# Designing a minibinder for a GAF and ANTAR domain-containing protein

The binder covers a mostly helical surface, mixing hydrophobic and charged side chains, on a GAF and ANTAR domain-containing protein from Actinomycetes. All structures and binding effects here come from prediction, not from laboratory measurement.

Target: MSIGEPTTRTSPRSDRSPDPAGAGLQDLALDTADVQEFLDRLVVLTAEALDGRVSAGITLARARREVTVASSDPSTSRYDELQYGLNEGPCLTALRAGTEVLVPDLASEDRFPSYREHALPLGLRSCLAVPLAGDDRAAGALNMYSREPGTFDEATIAVARQFAGEAARALRLAMRLAQQAELTDQLRTALGSRAVIDQAIGVIMAQSRCGPEAAFEVLRTASQHRNAKLRDLAAEIVTAVALTPVAAEGHDRT

Starting binder: SNARALEENFLVRFAHLYLGRFQQGKISADEARRRIRRIADRHPDSELVQFGARQFLAEIEAQA

Folding the sequences together gives this model.
Amino acid sequence: MSIGEPTTRTSPRSDRSPDPAGAGLQDLALDTADVQEFLDRLVVLTAEALDGRVSAGITLARARREVTVASSDPSTSRYDELQYGLNEGPCLTALRAGTEVLVPDLASEDRFPSYREHALPLGLRSCLAVPLAGDDRAAGALNMYSREPGTFDEATIAVARQFAGEAARALRLAMRLAQQAELTDQLRTALGSRAVIDQAIGVIMAQSRCGPEAAFEVLRTASQHRNAKLRDLAAEIVTAVALTPVAAEGHDRT
Amino acid sequence: SNARALEENFLVRFAHLYLGRFQQGKISADEARRRIRRIADRHPDSELVQFGARQFLAEIEAQA
């Protein structure tokens, strides 16, 4: 089967397997806001693909807590949040065990008795949670909810797995982009702080005719006395001596 | 936007899912065509989605 743009020799254009580690980076200049916007649209597309019979949401695991980052409507967030509060439910199980969880009818579901008790009065009757594959463990879960029992047949689950695969790919990209941006900011902050602090130490050494350790103690003591960050005080000292301002914080906000 | 590009590429792969299911004998040619057309009809302004859908529909026609 050939899938390609009309302007190519039937070479696949969208058939290239996305490299899980970097296909989006190679093709597009993406940032984390782009990925968030796509996830927001993906949950809506999930609901549409299933003829409006379900609502959809995406949960991330963050620092030992779970958070809903995308939701097709407010009821989805509510069904998710009950699980977080109860520490029990299909989404949490899928996330933690890395396995799909199907609840064909919540009214007869014995695995999640506290969740059943609270979610049934809110109209929930069936749900499917599909884990979003990460590098080592599930990065999150795609959660689908329905007010009717038996909504998730094999064809519906096949669609859900496709959408979960796309969400997982987008989440892995977002995590890589966030890590790269954080490392860049940390390096720029450290280099900027060191440079201006070293410059201020040099000024103090010259003005007080002292060694670098003594100059640093002068700066540190003044920082504590004024309740000011060491870098900010150093920048004031350098600016007072030089006409060229030291870049605040010393990093690009990219 | 780049988010729109991600969406369009996904929609093409989603339409392709139905071609694959037809080729595997899991759904009929009529069902596959219906699902693919619905994706295309919901995204009339996307040249990429329209082109992908047209190609997949032609493949079903050739094999049906």

Each variant is compared with the incumbent, the best design so far. Mutations always refer to the binder.

## The beginning of helix 1

Problem: The starting binder has no reliable pose, so Leu6 has no assignable partners. What does L6A do to predicted affinity?

Solution: It reduces it. Alanine offers less hydrophobic surface, but the pose remains too uncertain to give a cause.

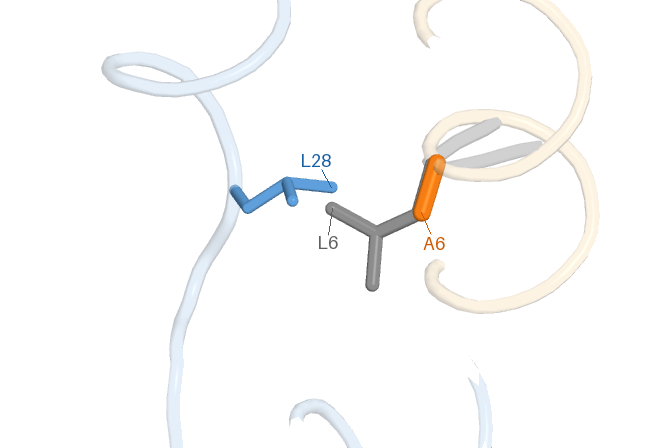
L6A near target Leu28, with the old side chain gray, the new one orange and target residues blue. In every panel, a dashed line is a polar contact in that particular model; only those that persist from model to model count as bonds in the text.

Problem: Asn2's partners are equally unknown. Is N2R expected to engage the target more strongly?

Solution: No, less strongly. The longer, charged side chain yields no dependable pose to explain why.

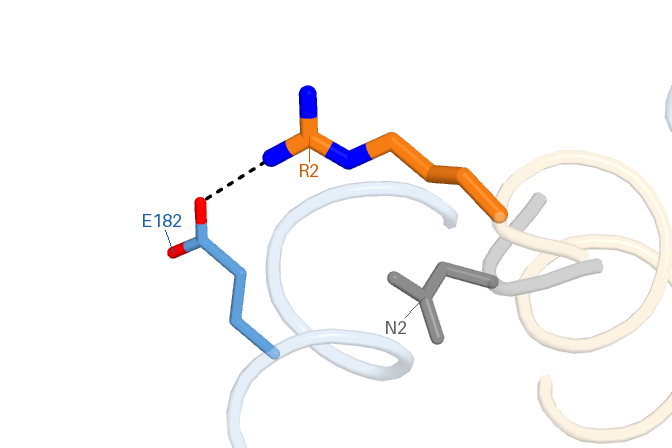
N2R near target Glu182.

Problem: Back at Leu6, still unplaced, what is the predicted effect of L6F on binding?

Solution: Negative. Enlarging this residue fails as shrinking it did, and the pose stays unresolved.

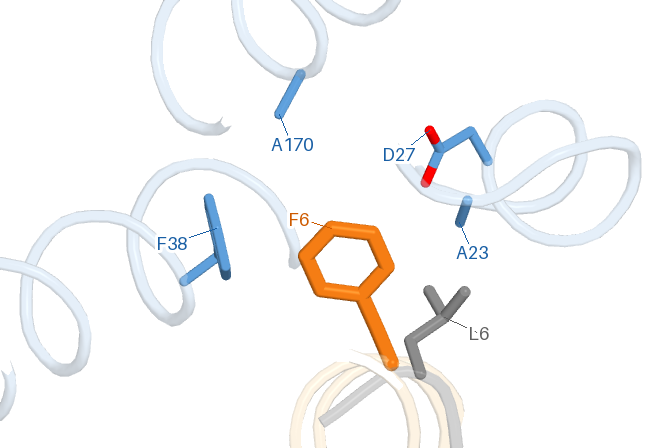
L6F with target Ala23, Asp27, Phe38 and Ala170.

## Helix 2 and the adjoining loop

Problem: Binder His43 lies in a loop, its partners unknown. Does H43R leave predicted affinity unchanged?

Solution: No, affinity increases, and H43R joins the incumbent. The binder now has a credible pose, yet Arg43 makes no lasting target contact, so its benefit may be indirect.

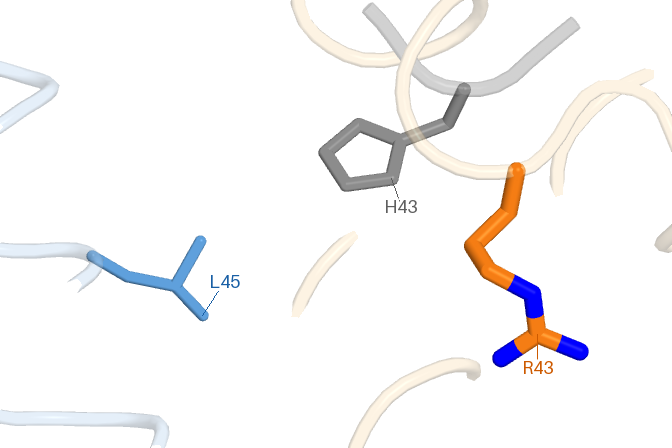
H43R near target Leu45.

Problem: Binder Arg42, in helix 2, rests against target Leu45 and forms a salt bridge with Glu48. Is R42A modelled to bind more tightly or more loosely?

Solution: Far more loosely, and the pose becomes uncertain. Alanine probably lacks both the reach and the charge this site needs.

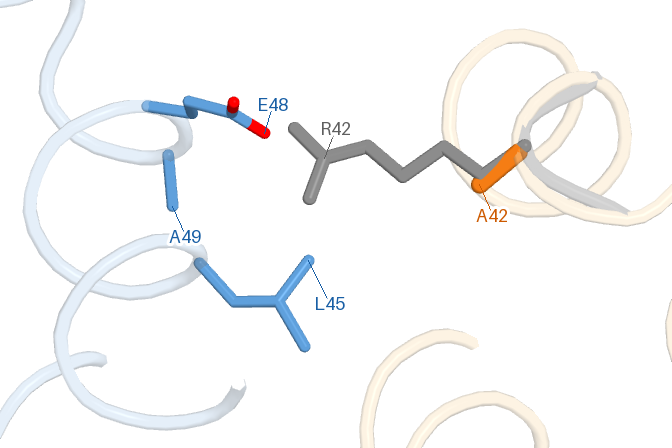
R42A with target Leu45, Glu48 and Ala49.

Problem: What does R42M, replacing the same partner of target Leu45 and Glu48, do to computed affinity?

Solution: It reduces it sharply, again without a reliable pose. Methionine is long but neutral, so the two variants together suggest that the charge matters.

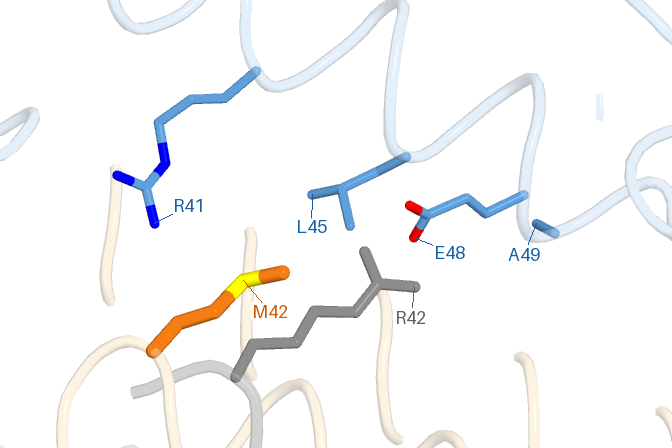
R42M with target Arg41, Leu45, Glu48 and Ala49.

## The far end of helix 1

Problem: Binder Gln23 has no persistent target partner. Is Q23K predicted to engage the target more strongly?

Solution: No, less strongly, and the pose is no longer dependable. The contacts offer no explanation.

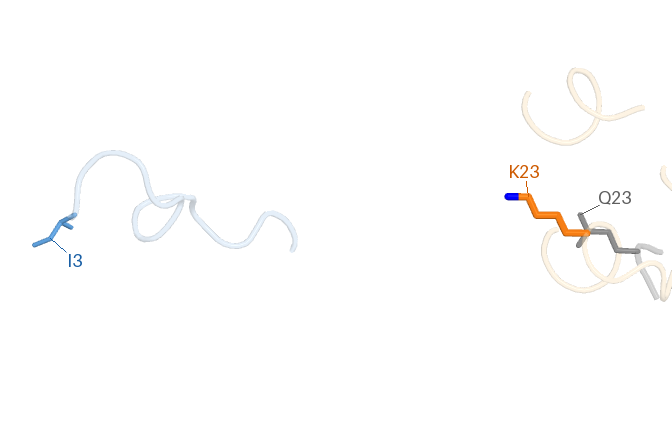
Q23K near target Ile3.

Problem: Binder Leu17 leans on target Val159. What is the predicted effect of L17F?

Solution: Strongly positive, so the incumbent now carries H43R+L17F. Phe17 touches target Ala158, Val159 and Gln162, and its broad ring probably covers this patch more fully. Elsewhere, binder Ala3 gains target Phe38, while binder Phe10, Arg21 and Lys26 lose their respective contacts with Leu45, Ala155 and Glu154.

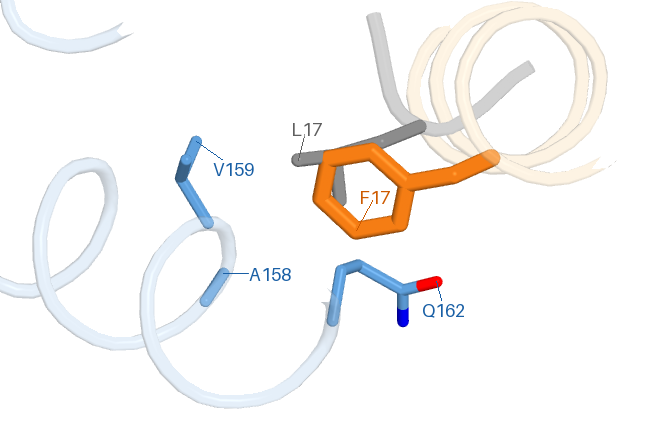
L17F with target Ala158, Val159 and Gln162.

## The binding face of helix 1

Problem: Binder Ala3 sits against target Glu37 and Phe38. Does A3Q leave modelled affinity intact?

Solution: No, it drops steeply. Gln3 keeps both neighbors, and binder Phe10 regains target Leu45. The contacts do not explain the loss, though a larger polar group may fit poorly here.

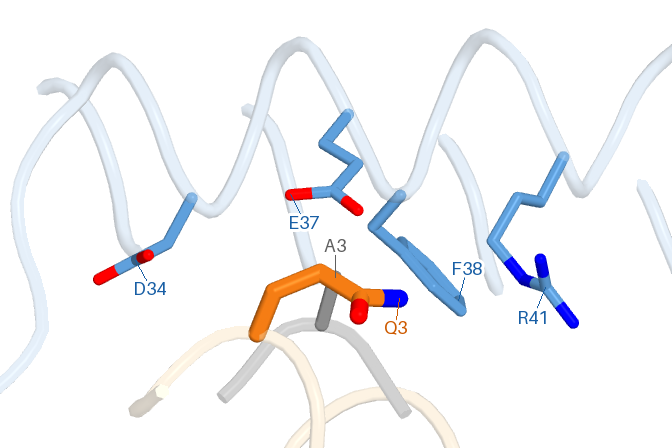
A3Q with target Asp34, Glu37, Phe38 and Arg41.

Problem: Binder Leu6 now nestles against target Leu25 and Phe38. Is L6I expected to bind more tightly or more loosely?

Solution: More loosely, although Ile6 adds target Leu30 and Asp34 to those partners. Isoleucine branches next to the backbone, which may suit this helix less well. Binder Arg43 also approaches target Arg41, a possible repulsion.

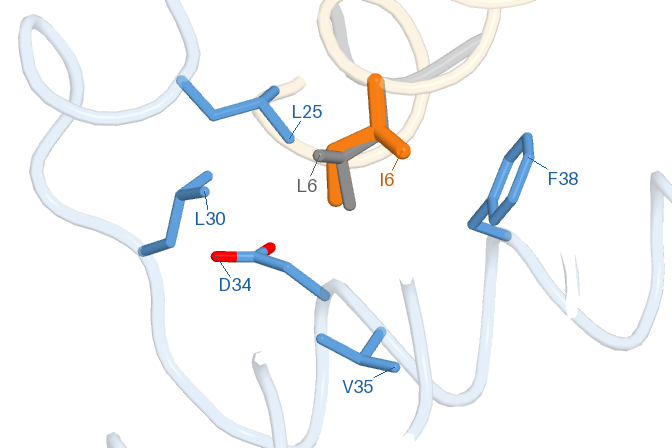
L6I with target Leu25, Leu30, Asp34, Val35 and Phe38.

Problem: Binder Arg13 pairs with target Glu166 but lies near the similarly charged Arg169. What does R13Y do to predicted affinity?

Solution: It reduces it greatly, leaving no trustworthy pose. The salt bridge apparently outweighs any repulsion from Arg169.

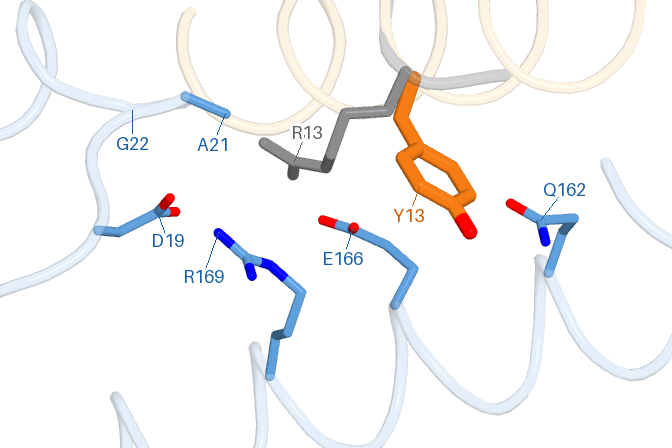
R13Y with target Gln162, Glu166 and Arg169.

Problem: Binder Phe14 contacts target Ala49, Val159 and Phe163. Is F14W predicted to engage the target more strongly?

Solution: No, less strongly. Trp14 keeps Ala49 and Phe163 but loses Val159. Binder Ala3 and Glu7 both leave target Phe38, despite new contacts with Asp34, Val35 and Leu45 along the helix. The bulkier ring may nudge the helix out of place.

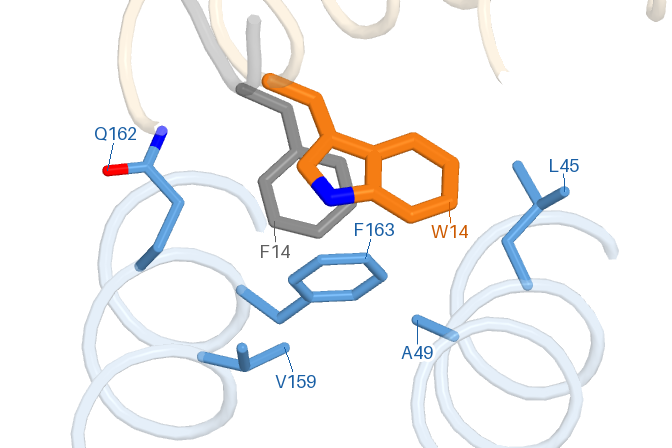
F14W with target Leu45, Ala49, Val159, Gln162 and Phe163.

Problem: Binder Asn2 touches target Leu30 and hydrogen-bonds to the backbone of Ala29, while its own backbone bonds to Asp34. What is the computed effect of N2F on binding?

Solution: Negative. Phe2 lies against Leu30 and Asp34, but both hydrogen bonds disappear. Binder Arg35 gains a salt bridge with target Asp51, and binder Arg43 nears target Arg41. Since N2R also fares worse, the position probably favors asparagine's compact polar group.

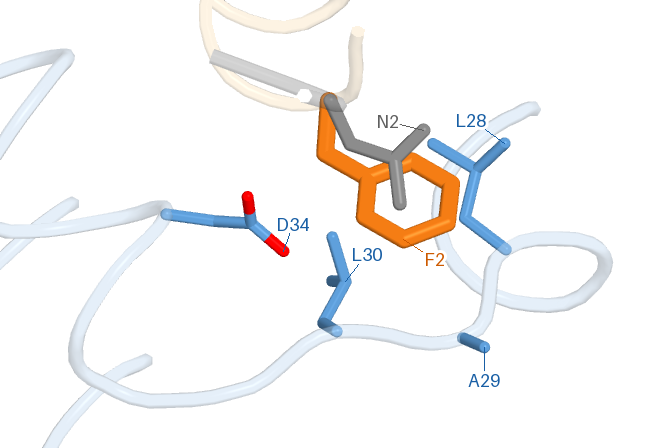
N2F with target Leu28, Ala29, Leu30 and Asp34.

Problem: Binder Glu7 lies against target Phe38 and Leu45 and forms a salt bridge with Arg41. Does E7R leave predicted affinity intact?

Solution: No, it falls sharply, and the pose becomes unreliable. Reversing the charge likely turns attraction to Arg41 into repulsion.

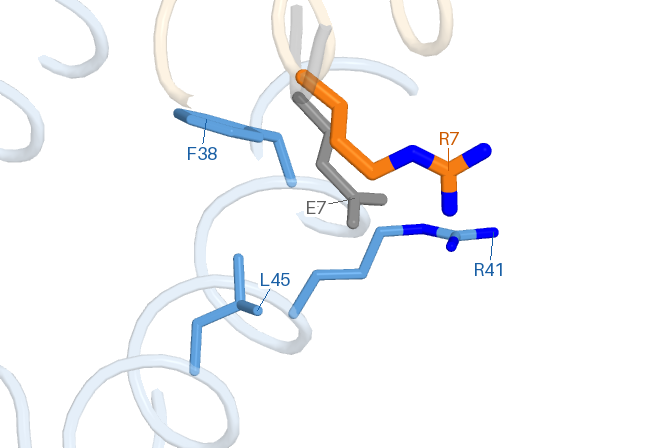
E7R with target Phe38, Arg41 and Leu45.

Problem: Binder Leu6 still touches target Leu25 and Phe38. Is L6V modelled to bind more tightly or more loosely?

Solution: Much more loosely. The pose shifts, with Val6 touching target Leu25, Leu28, Leu30 and Phe38. Alanine, phenylalanine and isoleucine also lose here, suggesting that leucine's particular size and shape matter more than having extra neighbors.

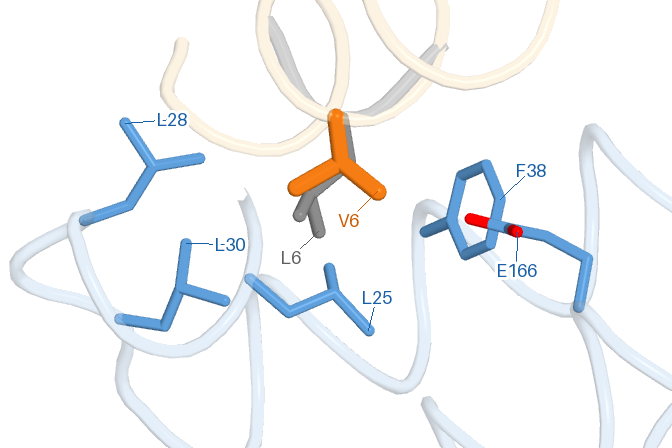
L6V with target Leu25, Leu28, Leu30, Phe38 and Glu166.

## What this target wants

The best design is H43R+L17F, with a confidently modelled interface and far better predicted binding than the start.

Final binder: SNARALEENFLVRFAHFYLGRFQQGKISADEARRRIRRIADRRPDSELVQFGARQFLAEIEAQA

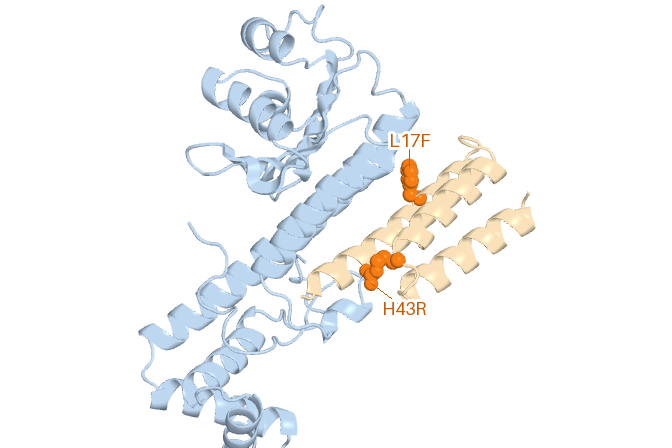
The final complex, with the target pale blue, the binder pale orange and the mutated side chains as orange spheres.

The predictions favor a hydrophobic stripe along binder helix 1: a small residue at 3 beside target Phe38, leucine at 6 against Leu25 and Phe38, and phenylalanines at 14 and 17 around Val159. Binder Phe10, never mutated, lies between them against target Phe38, Leu42, Phe163 and Glu166.

Around that stripe, they favor matched polar partners: binder Asn2 with the backbone of target Ala29, Glu7 with Arg41, Arg13 with Glu166, and Arg42 with Glu48. Binder Arg21 and Arg38 add untested salt bridges to target Glu154 and Asp51. Arginine is preferred to histidine at binder position 43, and glutamine to lysine at 23, for reasons the contacts leave open.

The predictions argue against removing or reversing the charges at binder positions 7, 13 and 42, adding bulk at 2, 3 or 14, and reshaping Leu6.